The target was a pyridoxamine 5'-phosphate oxidase N-terminal domain-containing protein from Pseudomonadota.

Target sequence: MTKTKLPARPEQLSHYPDTSPRSLAKELTALDPHCTKFIALAPFCVLASADTDACPDLSPRGGAPGFATVIDANTILLPDRPGNNRLDNLGNLARNPKIALIFMIPGVNETLRIKGRVSLVTDPAELARFAEQGTAPRSMLRITIDRVFLHCAKALMRSKLWQPDAIVDRSVLPTMGKMIKDQTNAPEPAETQDAMEKRYRDAL

Starting minibinder sequence: SRRFRGGVLAYYAEIKQELEARLARLRAKGGPSESDERQIRVTQRLLESIAAQTARLRRYMAGHPNDPDDQPDPFAPLR

The predicted pose of the binder on its target:
Amino acid sequence: MTKTKLPARPEQLSHYPDTSPRSLAKELTALDPHCTKFIALAPFCVLASADTDACPDLSPRGGAPGFATVIDANTILLPDRPGNNRLDNLGNLARNPKIALIFMIPGVNETLRIKGRVSLVTDPAELARFAEQGTAPRSMLRITIDRVFLHCAKALMRSKLWQPDAIVDRSVLPTMGKMIKDQTNAPEPAETQDAMEKRYRDAL
Amino acid sequence: SRRFRGGVLAYYAEIKQELEARLARLRAKGGPSESDERQIRVTQRLLESIAAQTARLRRYMAGHPNDPDDQPDPFAPLR
């Protein structure tokens, strides 16, 4: 019987401790109740995909808690709404369906990580079942889960990402209009932060 | 089929029950803080969200009585 072996450790990593059995045993091949609950409460995730040049791409996704709907233990539907659609991402997924997801819940230092595959849902009847405020998504991503695990992210603990003391005033950075103007050398006056945010809110 | 969607409905029912119990505990506190009031609103929003997820799953199941893996590949060329 052929068993999958862990790859031999590269010499560059010889100083790292061996992977603990607990870490290896935490990776599941299907959602359990805990992972299902995590997704049901999560308002945010990042989708990772690879393009045809093997350059990875990241797409933040979000909405109300549970914007990603669990269909069964290996299937999640993720809406791809107008204004949030990245044409490059959809083209990449058609050529290489392998993806990863990381779900986050504000206030929770654990994250949920998924490795899987994606297909595109375009059937109007299926899309209509996910309408919000009378608007169905243009398409949905069907995520087939190959691996899933809950990860206690020390990076979230170290950064204190969810702590009130870590939240800065937006003014610690220049307005987006100024940064874009500086990057593009545009001759027009920079758009104010208030004007840009109003335009984005109107496009939601 | 590879999966029975009834198992996910059972998980949603358990989550709903847990959120209802949490809401009841928060409302039973005497002299609630601003943080308690925020948690009540968040918990109510989560209950609304779990109800919506449950309804979406039931509508999906009604339109897909067979295993979802039997659906056509949406990336295939149009005919």
């Amino acid at each position: 019987m052929t068993k999958t072996k862990l790859p031999a450790r590269p010499e560059q990593l010889s100083h790292y401790p061996d992977t603990s059995p607990r870490s290896l045993a935490k990776e599941l091949t299907a959602l359990d109740p805990h992972c299902t609950k995590f997704i049901a409460l999560a308002p945010f995730c990042v989708l990772a995909s690879a393009d045809t040049d093997a350059c990875p791409d990241l797409s933040p996704r979000g909405g109300a808690p549970g914007f990603a709907t669990v269909i069964d233990a290996n299937t999640i539907l993720l809406p791809d709404r107008p204004g949030n659609n990245r044409l490059d991402n959809l083209g990449n997924l058609a050529r290489n369906p392998k993806i990863a997801l990381i779900f986050m819940i504000p206030g929770v230092n654990e994250t949920l990580r998924i490795k899987g595959r994606v297909s595109l849902v375009t059937d109007p009847a299926e899309l209509a079942r996910f309408a919000e405020q009378g608007t169905a998504p243009r398409s949905m991503l069907r995520i087939t889960i190959d691996r899933v695990f809950l990860h206690c992210a020390k990076a979230l603990m170290r950064s204190k990402l969810w702590q009130p003391d870590a939240i800065v005033d937006r003014s610690v950075l220049p307005t987006m209009g100024k940064m874009i103007k500086d990057q593009t050398n545009a001759p027009e006056p920079a758009e104010t932060q208030d004007a840009m945010e109003k335009r984005y809110r109107d496009a939601l | 089929s590879r999966r029975f969607r009834g198992g996910v409905l059972a998980y949603y029912a358990e989550i709903k029950q847990e959120l209802e119990a949490r809401l009841a505990r928060l409302r039973a506190k005497g002299g609630p803080s601003e943080s308690d009031e925020r948690q009540i609103r968040v918990t109510q929003r989560l209950l609304e969200s779990i109800a919506a997820q449950t309804a979406r799953l039931r509508r999906y199941m009604a339109g897909h009585p067979n295993d979802p893996d039997d659906q056509p590949d949406p990336f295939a060329p149009l005919r």

Binding was never measured; every structure and outcome described here came from computational prediction.

Trial 1 made the substitutions Q44E, in the binder's second helix, and P74L, in the loop near its C-terminus. Predicted affinity for the target rose relative to the starting design. Position 44 had no steady contact with the target as either glutamine or glutamate. Pro74 had none either, but Leu74 packed against the target's Asp72 and Ala73. The pose shifted, with the binder's Phe75 gaining contact with target Leu31 and its Arg59 forming a hydrogen bond to the backbone of target Ala131. Leucine reaches farther than proline and frees the backbone, which may have helped the loop settle on the target, although neither substitution was tested alone. Both were carried forward, and this variant became the reference, the best design so far, on which further substitutions were made.

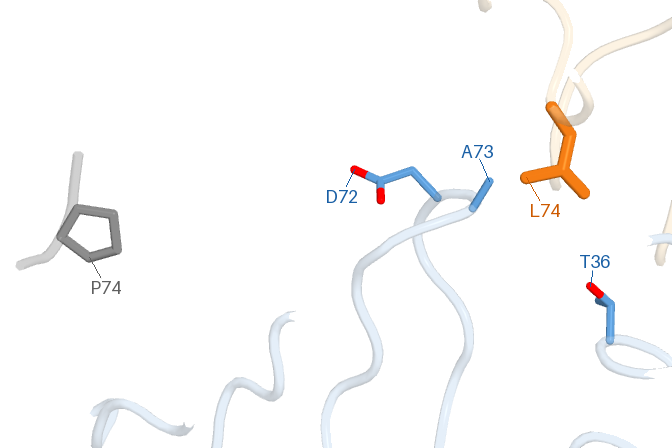
P74L near target Thr36, Asp72 and Ala73, with the old binder laid onto the new pose; the old side chain is gray, the new one orange and the target's residues blue. Throughout, dashed lines are the polar contacts of just the one model drawn; the text goes by what most predictions agree on, which may be fewer bonds.

Trial 2 introduced L57W in the second helix. This binder was expected to bind less avidly than the reference. Leu57 had packed on the target's Ile71, and tryptophan kept that contact while adding a hydrogen bond to the Ile71 backbone. However, the pose moved, separating binder Val8 from target Val70 and breaking the bond from binder Arg59 to target Ala131. The indole ring was probably too bulky to fit without displacing its surroundings, and Leu57 stayed.

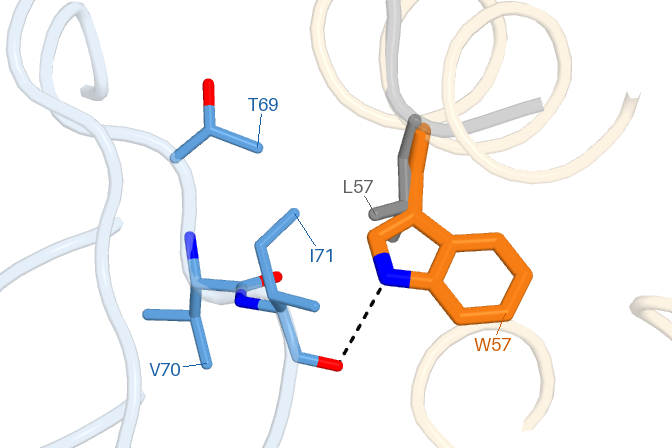
L57W beside target Thr69, Val70 and Ile71.

Trial 3 tested A51E, also in the second helix. The variant showed essentially unchanged binding in the prediction. Neither alanine nor glutamate made steady contact with the target, so the new charge had no evident partner. Elsewhere, binder Arg56 came close to the similarly charged target Arg81, with no apparent net cost. The reference was kept.

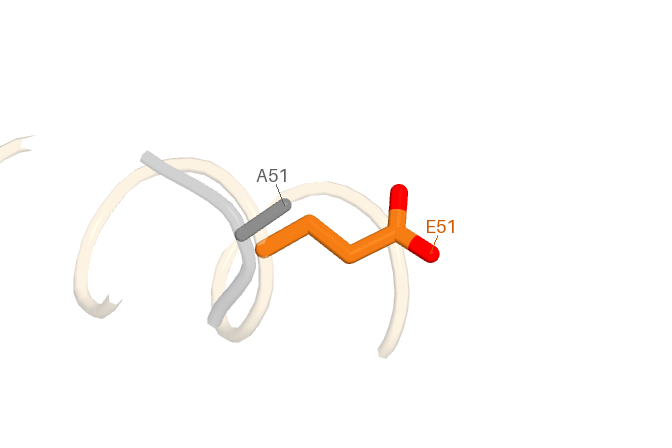
A51E, with no target residue close enough to be drawn.

Trial 4 combined A62T, late in the second helix, with F75M in the C-terminal loop. Computed affinity fell relative to the reference. Thr62 only grazed the target's Arg129, where alanine had made no steady contact. Phe75 had rested against target Leu31, Asp32, Pro33 and Thr36, whereas Met75 held none of these, and the neighbouring Leu74 also let go of target Asp72 and Ala73. A flexible methionine may be a poor replacement for a broad, rigid ring on this patch, though a contribution from A62T could not be excluded. Neither substitution was retained.

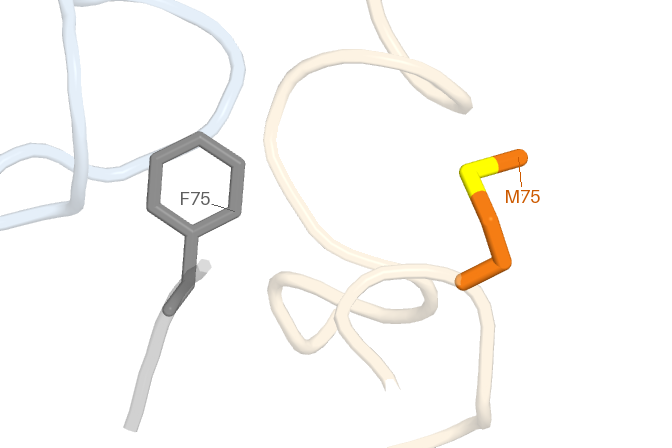
F75M, with the old binder laid onto the new pose and no target residue near enough to be drawn.

Trial 5 reversed a charge in the first helix with E18R. The resulting binder was predicted to bind far less avidly than the reference. Glu18 had formed a salt bridge with the target's Lys37, and arginine put a positive charge beside that lysine instead. Binder Phe75 also lost contact with target Thr36. Exchanging attraction for repulsion was the likely reason for so large a drop, and Glu18 was kept.

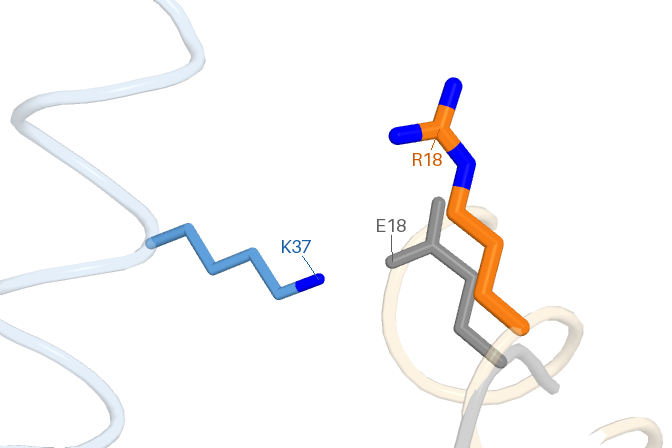
E18R next to target Lys37.

Trial 6 placed R59Q in the second helix. The variant showed reduced binding in the model. Arg59 had packed on target Arg129 and hydrogen-bonded to the backbone of both Arg129 and Ala131. Glutamine preserved only the packing. As the pose shifted, binder His64 gained a hydrogen bond to target Glu126, but the binder's Leu74 and Phe75 lost target Asp72 and Thr36, respectively. Arginine's long reach and hydrogen-bond donors seemed better suited to this stretch of target backbone, and it remained in place.

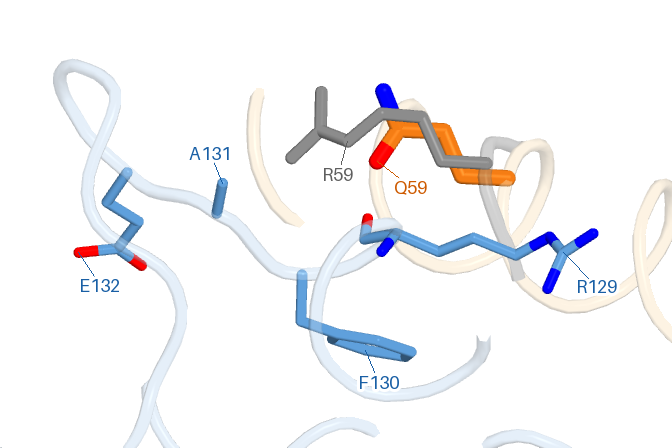
R59Q with target Arg129, Phe130, Ala131 and Glu132.

Trial 7 paired S49V and R56M, both in the second helix. Predicted affinity fell far below that of the reference. Ser49 had sat against the target's Pro65, while Arg56 had hydrogen-bonded to target Thr69, packed on Phe130 and formed a salt bridge with Glu132. The variant could not be placed on the target with confidence, so its contacts could not be interpreted. Methionine cannot supply arginine's charge or hydrogen-bond donors, and branched valine might crowd the proline, but the damage could not be assigned to either. Both were discarded.

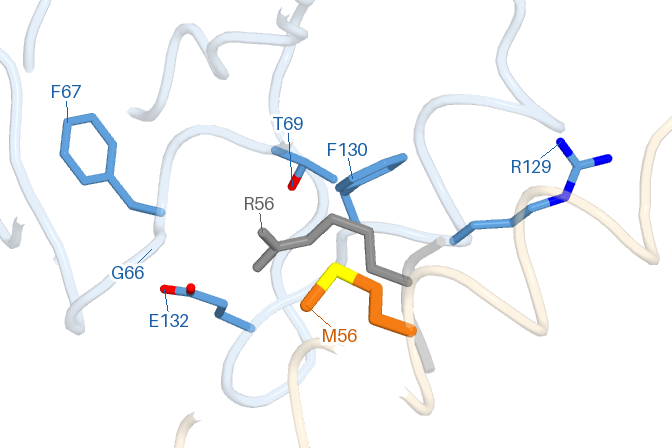
R56M with target Gly66, Phe67, Thr69, Arg129, Phe130 and Glu132.

Trial 8 joined Y60K in the second helix with F75Y in the loop. This binder was expected to bind much less avidly than the reference. Tyr60 had lain against a hydrophobic group of target residues, Ile71, Leu77 and Phe130, of which lysine reached only Ile71. Tyr75, despite differing from phenylalanine by just a hydroxyl, made no steady target contact.

In the shifted pose, binder Val8 and Tyr12 gained packing on target Asp72 and Ala40, respectively. Meanwhile, binder Tyr11, Gln53 and Arg59 lost their hydrogen bonds to the backbone of target Pro33, Pro65 and Ala131, in that order. Replacing a ring with a charged chain on a nonpolar patch was plausibly costly, but the loop substitution could also have been responsible. Neither was adopted.

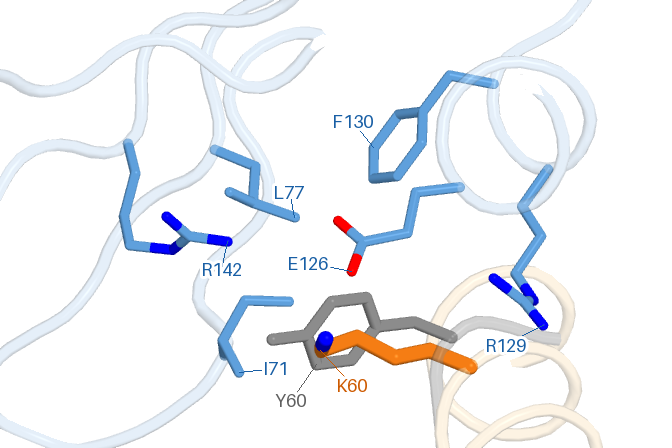
Y60K with target Ile71, Leu77, Glu126, Arg129, Phe130 and Arg142.

Trial 9 made V8K in the first helix. The variant showed weaker predicted binding than the reference. Valine had packed on target Val70, and lysine exchanged this for a hydrogen bond to the backbone of target Ile71. Binder Phe75 also lost contact with target Leu31 and Asp32. The new bond, exposed to competition from water, may not have repaid the lost nonpolar packing, and Val8 stayed.

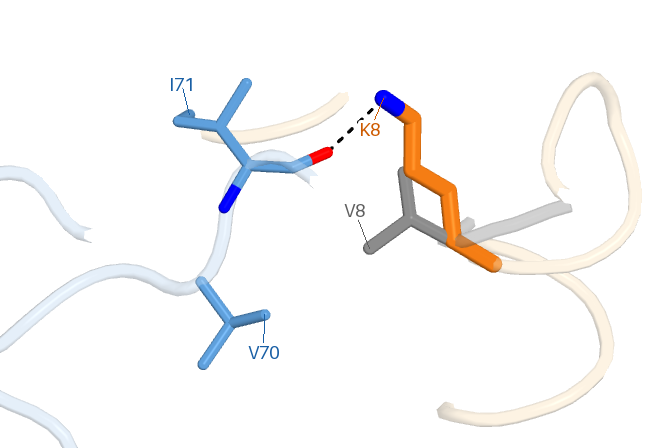
V8K beside target Val70 and Ile71.

Trial 10 combined Y12R in the first helix with L57V in the second. Computed affinity stayed about level with the reference. Arg12 preserved the tyrosine's hydrogen bond to the backbone of target Val70, though not its packing on that residue. Val57 only brushed target Thr69 and Val70, where leucine had packed on Ile71, and binder Val8 lost its contact with Val70. The contacts did not explain why these losses cost so little. Unless the substitutions offset each other, position 12 could do without a ring, and position 57 tolerated shrinking better than the enlargement in trial 2. The reference was unchanged.

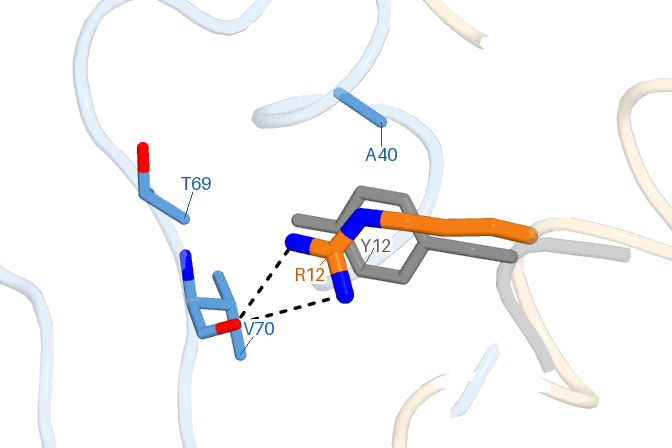
Y12R with target Ala40, Thr69 and Val70.

Trial 11 introduced Q53Y in the middle of the second helix. According to the prediction, this binder would bind far less avidly than the reference. Gln53 had hydrogen-bonded to the backbone of target Ala40 and Pro65 and packed on Gly66. Tyrosine spread along the target loop from Ala64 to Phe67 but made neither bond. Although binder Tyr12 gained contact with target Ala40, binder Leu46 lost target Leu41, Arg56 lost its bond to target Thr69, and Phe75 left target Thr36. The site appeared to favor a compact polar group over a large ring, and the substitution was dropped.

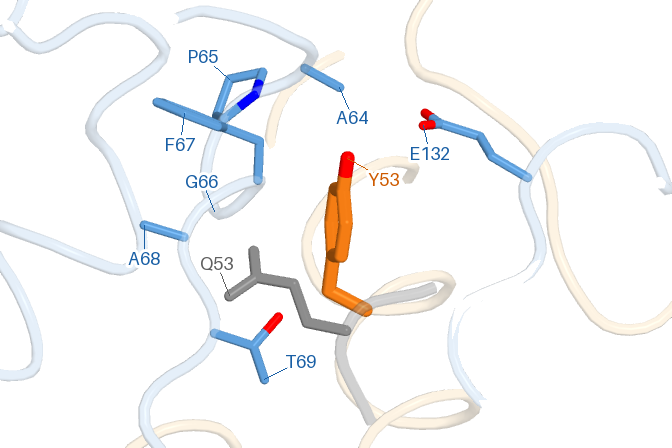
Q53Y with the target's Ala64 to Thr69 segment and Glu132.

Trial 12 shortened a side chain in the second helix with L46A. The variant showed greatly reduced binding in the model. Leu46 had packed on the target's Leu41 and Pro65, while alanine made no steady contact. Farther along the helix, Arg59 lost its hydrogen bond to target Ala131. Leucine probably served as a hydrophobic anchor that a methyl group was too short to replace, and it was retained.

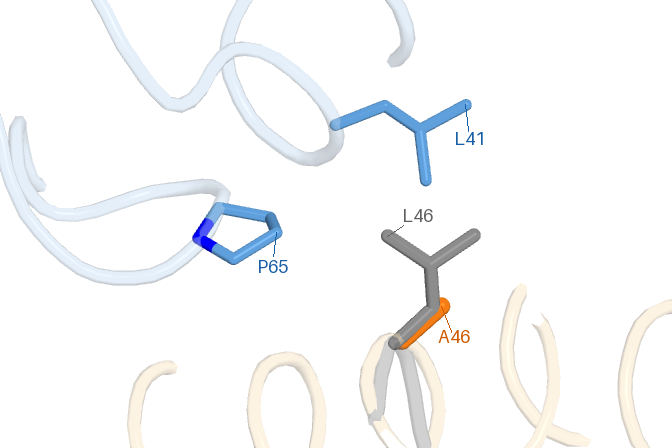
L46A with target Leu41 and Pro65.

Trial 13 tested G63E at the end of the second helix. Predicted affinity dropped sharply relative to the reference. Glycine had made only glancing contact with target Arg129, whereas glutamate packed on it and formed a salt bridge. Binder Tyr60 and His64 also gained hydrogen bonds, to target Arg142 and Glu126, respectively. But the pose shifted, Tyr60 came off target Phe130, and binder Tyr11 and Arg59 lost their bonds to target Pro33 and Ala131. Glycine's small size or backbone freedom may have been needed to seat this end of the helix. An attractive local charge pair had not improved the interface as a whole, and Gly63 stayed.

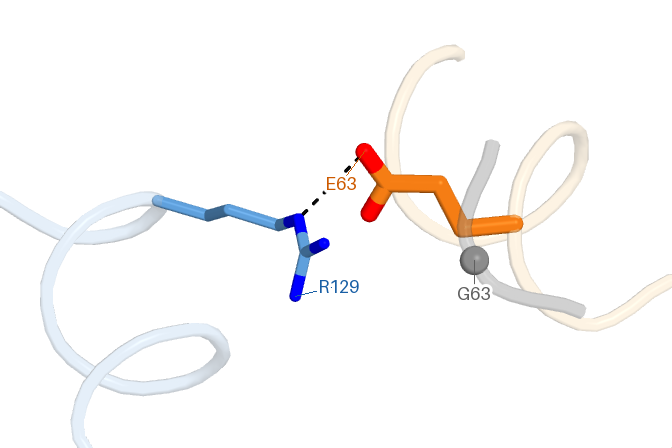
G63E beside target Arg129.

Trial 14 made S49M, this time altering position 49 alone. The binder was expected to bind less avidly than the reference. Serine had packed on target Pro65, while methionine lay against target Leu41 and Ala64. Binder Tyr12 gained contact with target Ala40, but binder Leu46 lost target Leu41, and binder Gln53 and Arg56 lost their hydrogen bonds to target Pro65 and Thr69. The longer side chain seemed to gain its contacts at its neighbours' expense. A preference for a small, polar residue here would also fit trial 7, and Ser49 was kept.

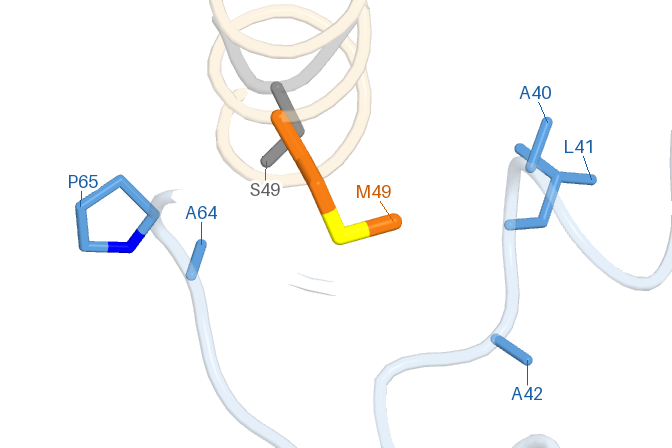
S49M with target Ala40, Leu41, Ala42, Ala64 and Pro65.

Trial 15 returned to position 53 with Q53N. The variant showed improved binding in the prediction. Glutamine had bonded to the backbone of target Ala40 and Pro65, whereas asparagine, shorter by a methylene, bonded to that of Pro65 and Gly66. Binder Tyr12 gained packing on target Ala40, Leu57 reached target Thr69, and the backbone of Tyr60 formed a hydrogen bond with target Arg129. In exchange, binder Leu46 lost target Leu41, and Arg59 lost its bond to the Arg129 backbone. The shorter amide may have let the helix sit more snugly while still satisfying the target loop, consistent with the poor showing of tyrosine. Q53N was carried forward.

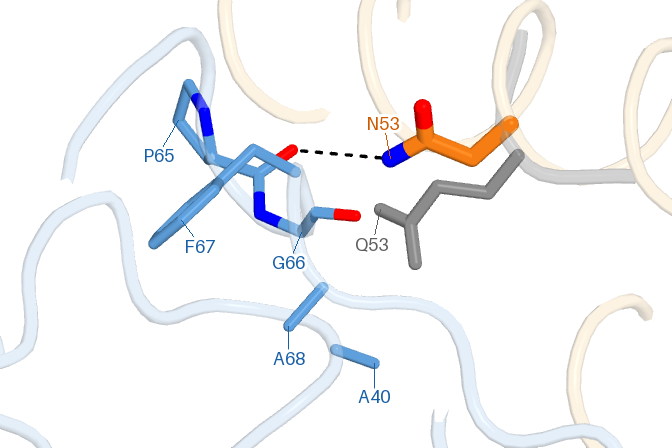
Q53N with target Ala40, Pro65, Gly66, Phe67 and Ala68.

The best design overall therefore carried Q44E, Q53N and P74L. Its interface was modelled with confidence, and it was predicted to bind far better than the starting design.

Final sequence: SRRFRGGVLAYYAEIKQELEARLARLRAKGGPSESDERQIRVTERLLESIAANTARLRRYMAGHPNDPDDQPDLFAPLR

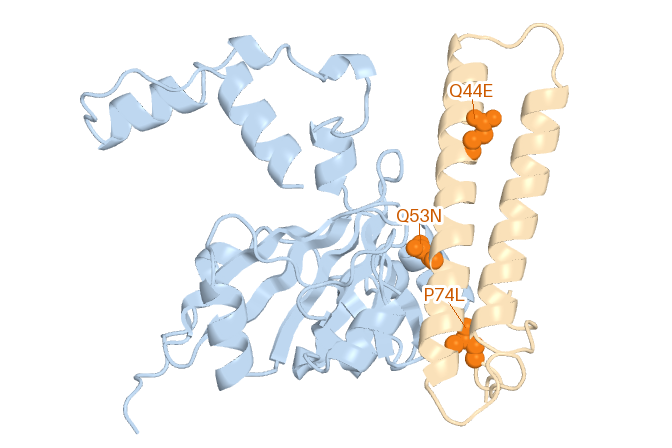
The whole final complex, with the target in pale blue, the binder in pale orange and the side chains that differ from the start as orange spheres.

Taken together, the predictions favored a second helix that fitted closely along the target's Pro65 and Gly66 loop, with a hydrophobic leucine at binder position 46, a small serine at 49 and a short amide at 53. Further along, they favored Arg59 for bonding to the target backbone at Ala131, a modest aliphatic residue at 57 and glycine at 63. The favored designs also kept Arg56 against target Thr69, Phe130 and Glu132, and Tyr60 on target Ile71, Leu77 and Phe130, although these positions were changed only in paired substitutions.

On the first helix, the predictions favored nonpolar Val8 against target Val70 and an acidic residue at 18 opposite target Lys37. Position 12 reached the target's Val70 backbone as either tyrosine or arginine, while Tyr11 and Ile15, which were never varied, rested on the target helix spanning Pro33 to Lys37. In the C-terminal loop, Leu74 and Phe75 supplied further packing, again with support only from paired substitutions.

The predictions argued against a positive charge facing target Lys37, lysine at binder position 8, trimming Leu46 to alanine or Arg59 to glutamine, and larger side chains at 49, 53, 57 or 63. They favored preserving the fit of the whole interface over adding a hydrogen bond or salt bridge that displaced existing contacts.